A tryptophan on a strand, with helices alongside it, marks this site on the target, a phage-related protein from Pseudomonadota. Every structure and effect on binding below comes from a computer model's assessment of the interface, not from experiment.

Target sequence: MRKEKPIDWRGSSFRDIKDDSIFTPNARKEAGFQLNRIQAGLEPDDWKPFDVVGAGTKEIRINIGDGWFRVMYLAKFPEAVYVLHCFKKKTTATSKHDKDIAAVRYKAVIQERSK

Starting binder, 77 residues: MSRRERSREFERLYERIERLARRLGKPADVLWLELSTSGADSLGGEISEEDRRELRSLRRVLAAIRRAEAERARRRR

A model of the two together, with the target as the first chain:
Amino acid sequence: MRKEKPIDWRGSSFRDIKDDSIFTPNARKEAGFQLNRIQAGLEPDDWKPFDVVGAGTKEIRINIGDGWFRVMYLAKFPEAVYVLHCFKKKTTATSKHDKDIAAVRYKAVIQERSK
Amino acid sequence: MSRRERSREFERLYERIERLARRLGKPADVLWLELSTSGADSLGGEISEEDRRELRSLRRVLAAIRRAEAERARRRR
């Protein structure tokens, strides 16, 4: 049994982060490192709050030569780190599409936890 | 903690992951993601006893790195 919090990959988030059309190998390497830090109770190196998705939501920021990559997650609950959405940014602003995906998954987490 | 301070320990671990990934026929960054965020069971397929031992060893090294990082972070707070 692991001492660190497990990852709960919501929706297609695990498939998306492994999809080469979305994440490059370098971005995936960095994302794994940052997610493992979060599992150990550390903050990622570069992040911002994203409460519009749902209270306590944060966004890992991975800005490298390959592009700008984002992982929206929720770590405030003790049972798991919930990964809500993994995407590559096309512009400086996070799209409504990506916010909506994450928000739907946030709500599902809350509903499942309330049982 | 800065990326520079972590890079030597992490890069040594990652080189072992790259070698194992070649033996397993999968991309190193995918193996890394699975190893760092999921259990060995997520790898699927038959894994030789030698490769299973290496996976367990890699997970122990990763846990040690994370414990050291957590200790350093607590001292900075």

The binder's second helix lies against target W9, R28, K29 and F33, while its third reaches target N36, R37 and A40. Each variant is compared with the parent, the best design so far.

## Variant 1

What does E69->M do in the binder's helix 3?

The predicted effect is positive, and this variant becomes the parent. Glutamate forms a salt bridge with target R37, whereas methionine rests against target R37, A40 and L42. A flexible nonpolar chain probably suits this partly hydrophobic patch, though the pose also shifts and binder S36 gains a hydrogen bond to target N36.

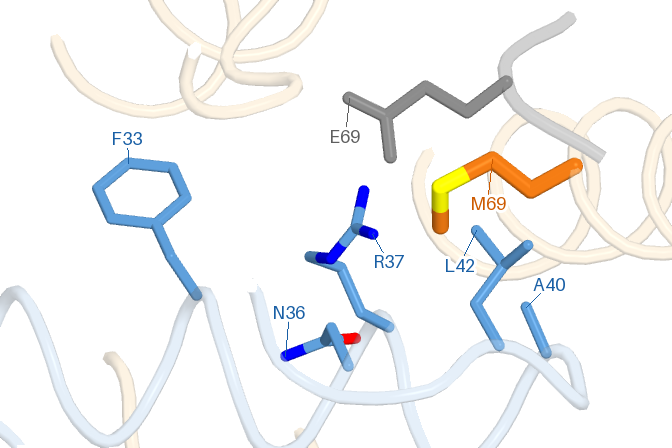
E69->M, old side chain gray and new orange, with target F33, N36, R37, A40 and L42 in blue. These views use one predicted model apiece and draw its polar contacts as dashes; the text counts only contacts that most of the models share.

## Variant 2

How does the charge reversal R67->E fare?

Its predicted effect is neutral, so the parent stays. Neither side chain makes a lasting target contact from this helix 3 position.

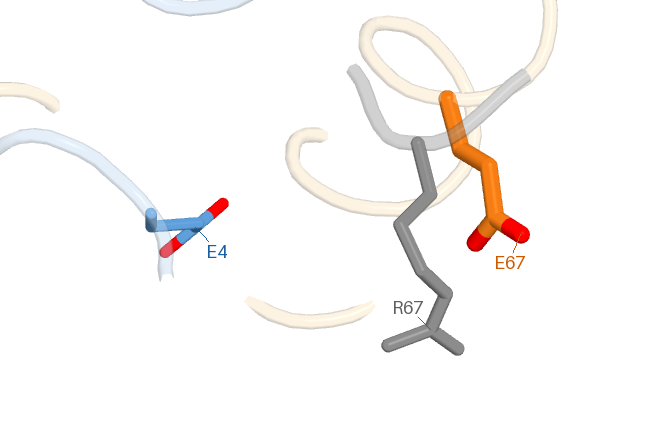
R67->E near target E4.

## Variant 3

What follows from D29->L in helix 2?

A strongly negative effect is predicted. Aspartate touches target P25 and forms a salt bridge with target R28. Leucine meets target P25 and K29 but loses that bridge, and binder W32 and S36 lose hydrogen bonds. The charge pair may help seat the whole helix.

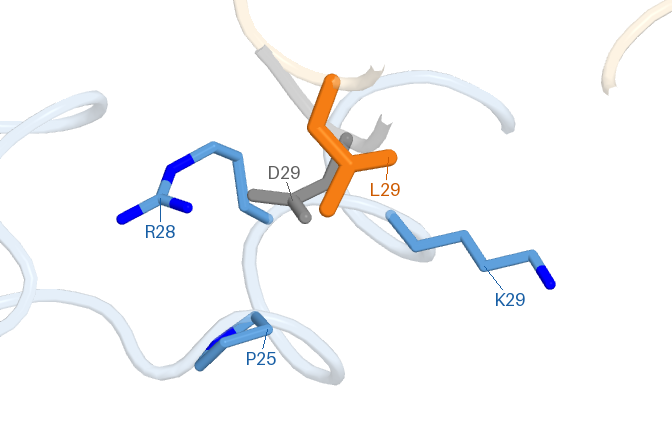
D29->L with target P25, R28 and K29.

## Variant 4

What happens when R6->L, D29->P and A73->S come together?

The predicted effect is negative. In helix 1, L6 gives up arginine's contact with target F33. P29 still touches target P25 and R28, without the salt bridge. In helix 3, S73 meets target L42 as binder M69 leaves it. The missing charge is a plausible cause, but is not isolated.

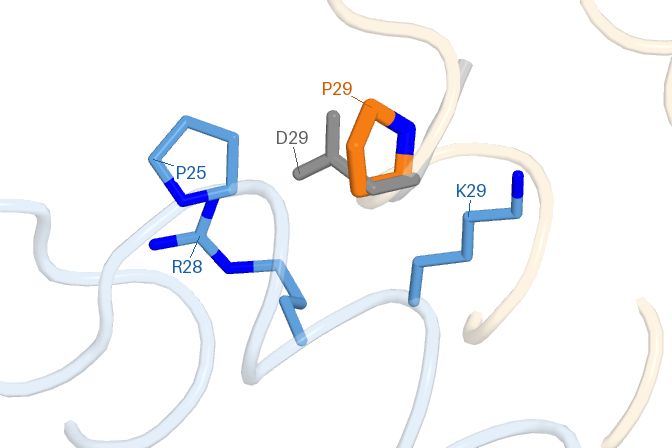
D29->P beside target P25, R28 and K29.

## Variant 5

What comes of E5->K with R74->L, near the binder's ends?

The prediction is neutral, and neither change is kept. Position 5 has no steady target contact either way. Leucine only grazes target R2, and removing arginine's like charge there brings no evident gain.

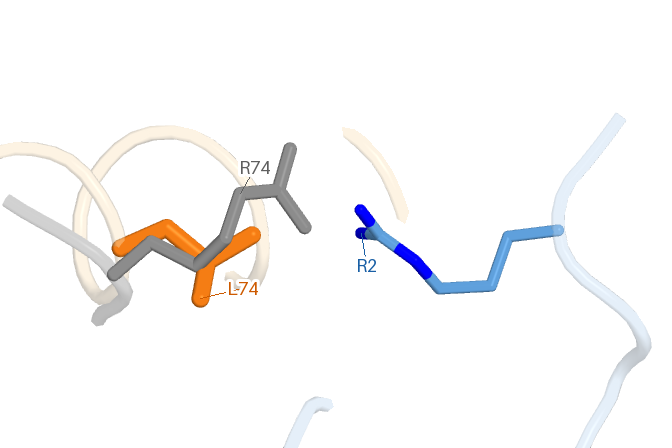
R74->L near target R2.

## Variant 6

How do E5->W, S38->Y and A73->Q combine?

Together they have a neutral predicted effect, and the parent stands. W5 stays off the target. In the binder's loop, Y38 trades serine's hydrogen bonds with target I7 for contact with target P6, while binder T37 gains a hydrogen bond to target W9. Q73 takes over target L42 from binder M69. Gains and losses may cancel.

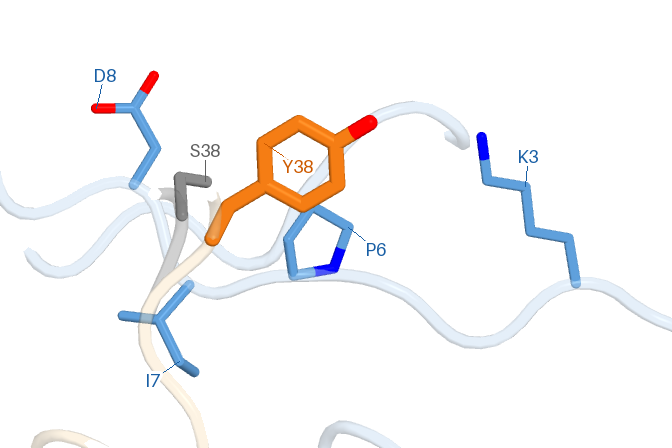
S38->Y with target K3, P6, I7 and D8.

## Variant 7

What do F10->W in helix 1 and L33->E in helix 2 do?

The predicted effect is strongly negative, and the variant cannot be placed reliably on the target. In the parent, F10 touches target F33 and N36, and L33 nestles against target I17 and R28. Burying a charge in leucine's place is probably costly, though the larger tryptophan could also interfere.

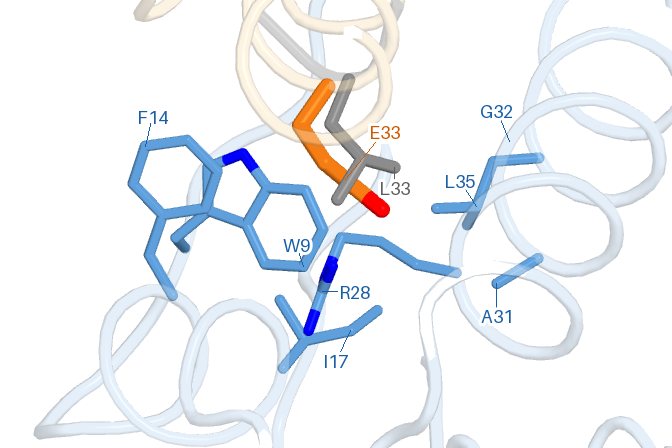
L33->E laid onto the parent's pose, among target W9, F14, I17, R28 and L35.

## Variant 8

Where does E5->Y with L62->H lead?

It leads to a large negative predicted effect. Position 5 remains out of contact. In helix 3, histidine keeps leucine's contact with target N36 and adds a hydrogen bond to it, but binder S36 loses its own, and binder M69 leaves target A40. Histidine seems the likelier cause, perhaps by competing with binder S36.

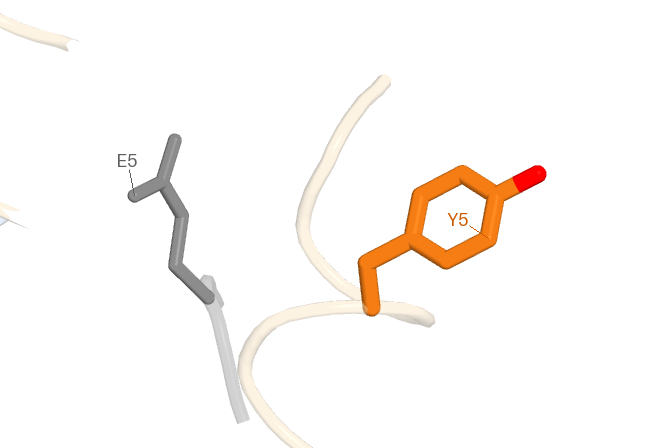
E5->Y with the parent laid onto the new pose and no target residue near enough to draw.

## Variant 9

What results from E5->Q, Y14->L and V30->D?

The set is strongly negative in the prediction. Q5 finds no partner, and L14 in helix 1 touches target F33 where tyrosine touches target K29. In helix 2, D30 meets target K18 as valine does, forming no salt bridge. Binder D29 now lies near target D20, so crowded negative charge may contribute, as may the lost hydrogen bond from binder S36 to target N36.

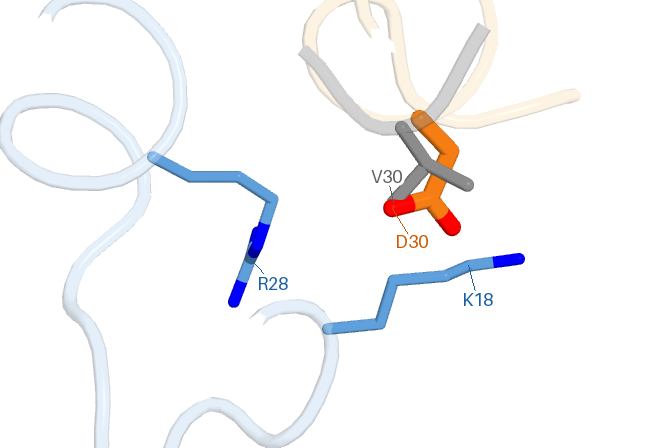
V30->D beside target K18 and R28.

## Variant 10

How does S36->Q in helix 2 fare alongside L62->M?

A positive effect is predicted, and both changes carry forward. Glutamine keeps serine's hydrogen bonds with target I7 and N36, adds packing against target G32 and N36, and bonds through its backbone to target Q39. Methionine retains leucine's contact with target N36, and binder T37 gains a hydrogen bond to target W9. Glutamine's longer reach may fill the site better, but the two changes share the credit.

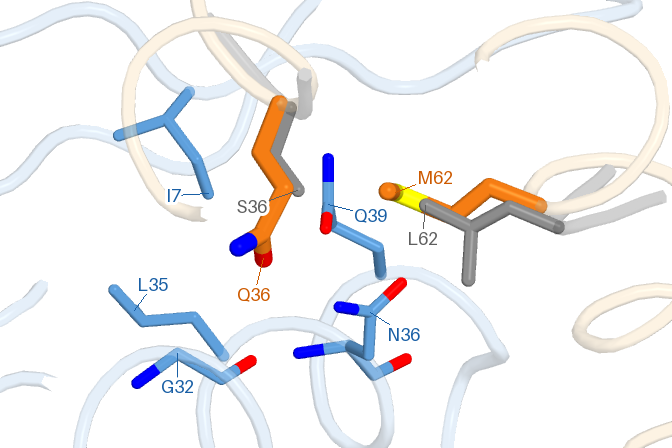
S36->Q and L62->M with target I7, G32, L35, N36 and Q39.

## Variant 11

What about the loop changes D41->A and I47->L?

Their predicted effect is neutral, leaving the parent in place. Neither position engages the target consistently, before or after.

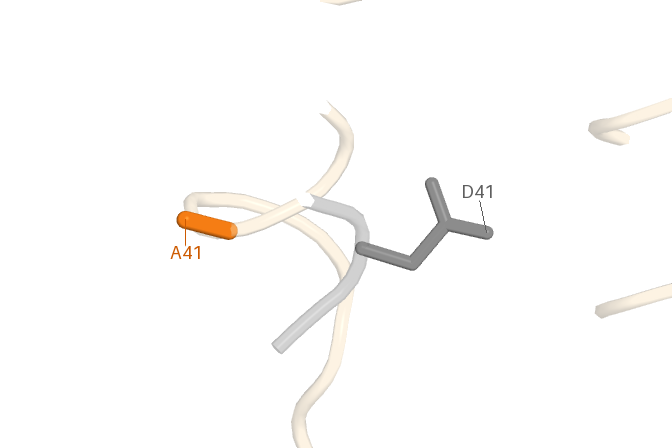
D41->A, with no target residue close enough to show.

## Variant 12

What does pairing Q36->L with M69->E produce?

The pair has a negative predicted effect. Leucine still touches target G32 and N36 but lacks glutamine's hydrogen bonds to target N36 and I7. E69 regains the salt bridge with target R37 and loses target L42. Variant 1 suggests that this reversal explains some of the drop, so leucine's share is uncertain.

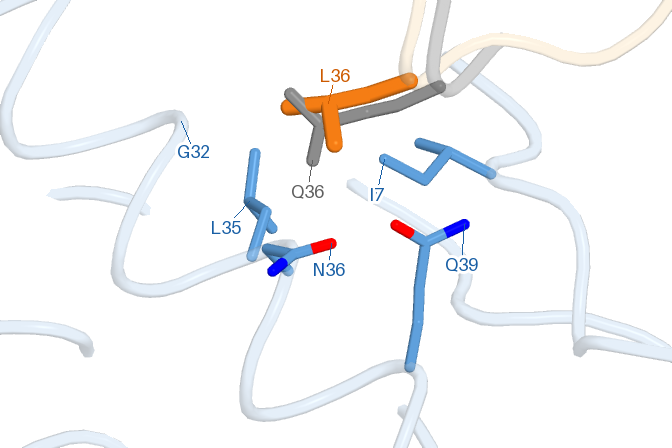
Q36->L among target I7, G32, L35, N36 and Q39.

## Variant 13

How does T37->F play out in the loop?

The predicted effect is negative. Phenylalanine contacts target I7, W9 and L35 but cannot keep threonine's hydrogen bond to target W9. Binder L33 also leaves that tryptophan, and binder Q36 loses its backbone bond with target I7. The ring appears to displace its neighbours.

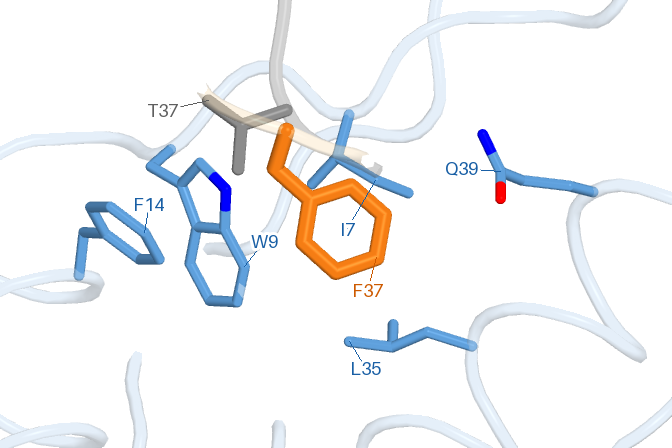
T37->F with target I7, W9, F14, L35 and Q39.

## Variant 14

What do the acidic changes E5->D, S7->E and D29->E bring?

They bring a negative predicted effect. Binder positions 5 and 7 remain without contacts. E29 preserves the salt bridge with target R28 and also touches target K29, but target N36 loses its hydrogen bond with binder Q36 and its contact with binder M62. The longer acid may nudge helix 2, although it is not tested alone.

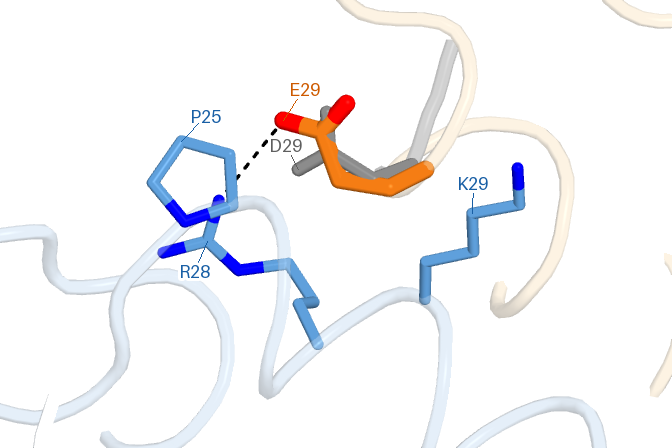
D29->E near target P25, R28 and K29.

## Variant 15

What follows from R6->I, T37->S and I65->L?

The predicted effect is positive, and all three enter the parent. I6 drops a salt bridge with target E30, and position 65 in helix 3 stays out of contact. Serine keeps the hydrogen bond to target W9 without threonine's packing, while binder D41 settles against target W9 and F14. The smaller side chain may let the loop approach, but the contacts do not establish which change matters.

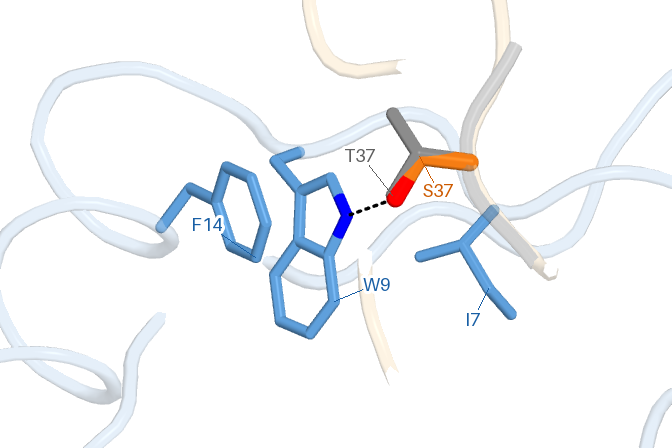
T37->S beside target I7, W9 and F14.

## Variant 16

How does the loop respond to S37->L and D41->N?

A large negative effect is predicted. Leucine touches target W9 and F14 at the expense of serine's hydrogen bond, and N41 loses aspartate's contacts with both rings. Binder Q36 also loses its backbone bonds to target I7 and Q39. As with phenylalanine, nonpolar bulk at position 37 probably unsettles the loop, though D41->N may contribute.

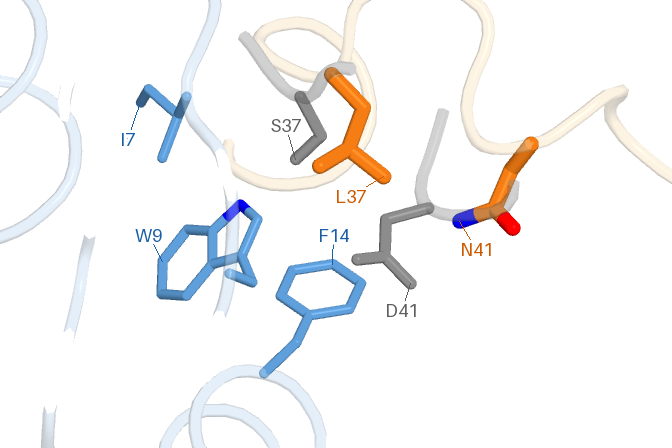
S37->L and D41->N with target I7, W9 and F14.

## What this target wants

Variant 15 is the best design, with a strongly positive predicted effect relative to the start. It carries R6->I, S36->Q, T37->S, L62->M, I65->L and E69->M.

Final sequence: MSRREISREFERLYERIERLARRLGKPADVLWLELQSSGADSLGGEISEEDRRELRSLRRVMAALRRAMAERARRRR

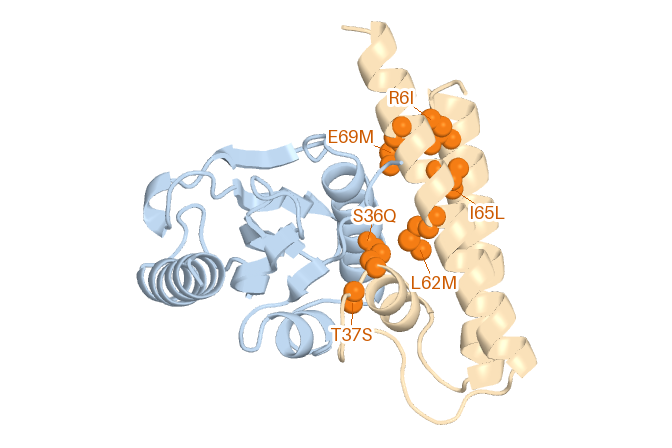
The final complex, target pale blue and binder pale orange, with side chains that differ from the start as orange spheres.

Along the binder's helix 2, the predictions favor aspartate at 29 facing target R28, nonpolar leucine at 33 among target W9, F14 and I17, and glutamine at 36 bonding to target N36. Binder W32, never varied, covers target K29, G32 and F33, supported by the aromatic F10 and Y14 of binder helix 1.

In the loop, they favor a small hydroxyl side chain at 37 that bonds to target W9, flanked by backbone bonds to target I7. In helix 3, they favor nonpolar side chains at 62 against target N36 and at 69 against target R37, A40 and L42.

The predictions argue against replacing binder D29 or putting a bulky nonpolar residue at 37. Acids at 30 or 33 and histidine at 62 also look worth avoiding, though that evidence comes only from combined changes.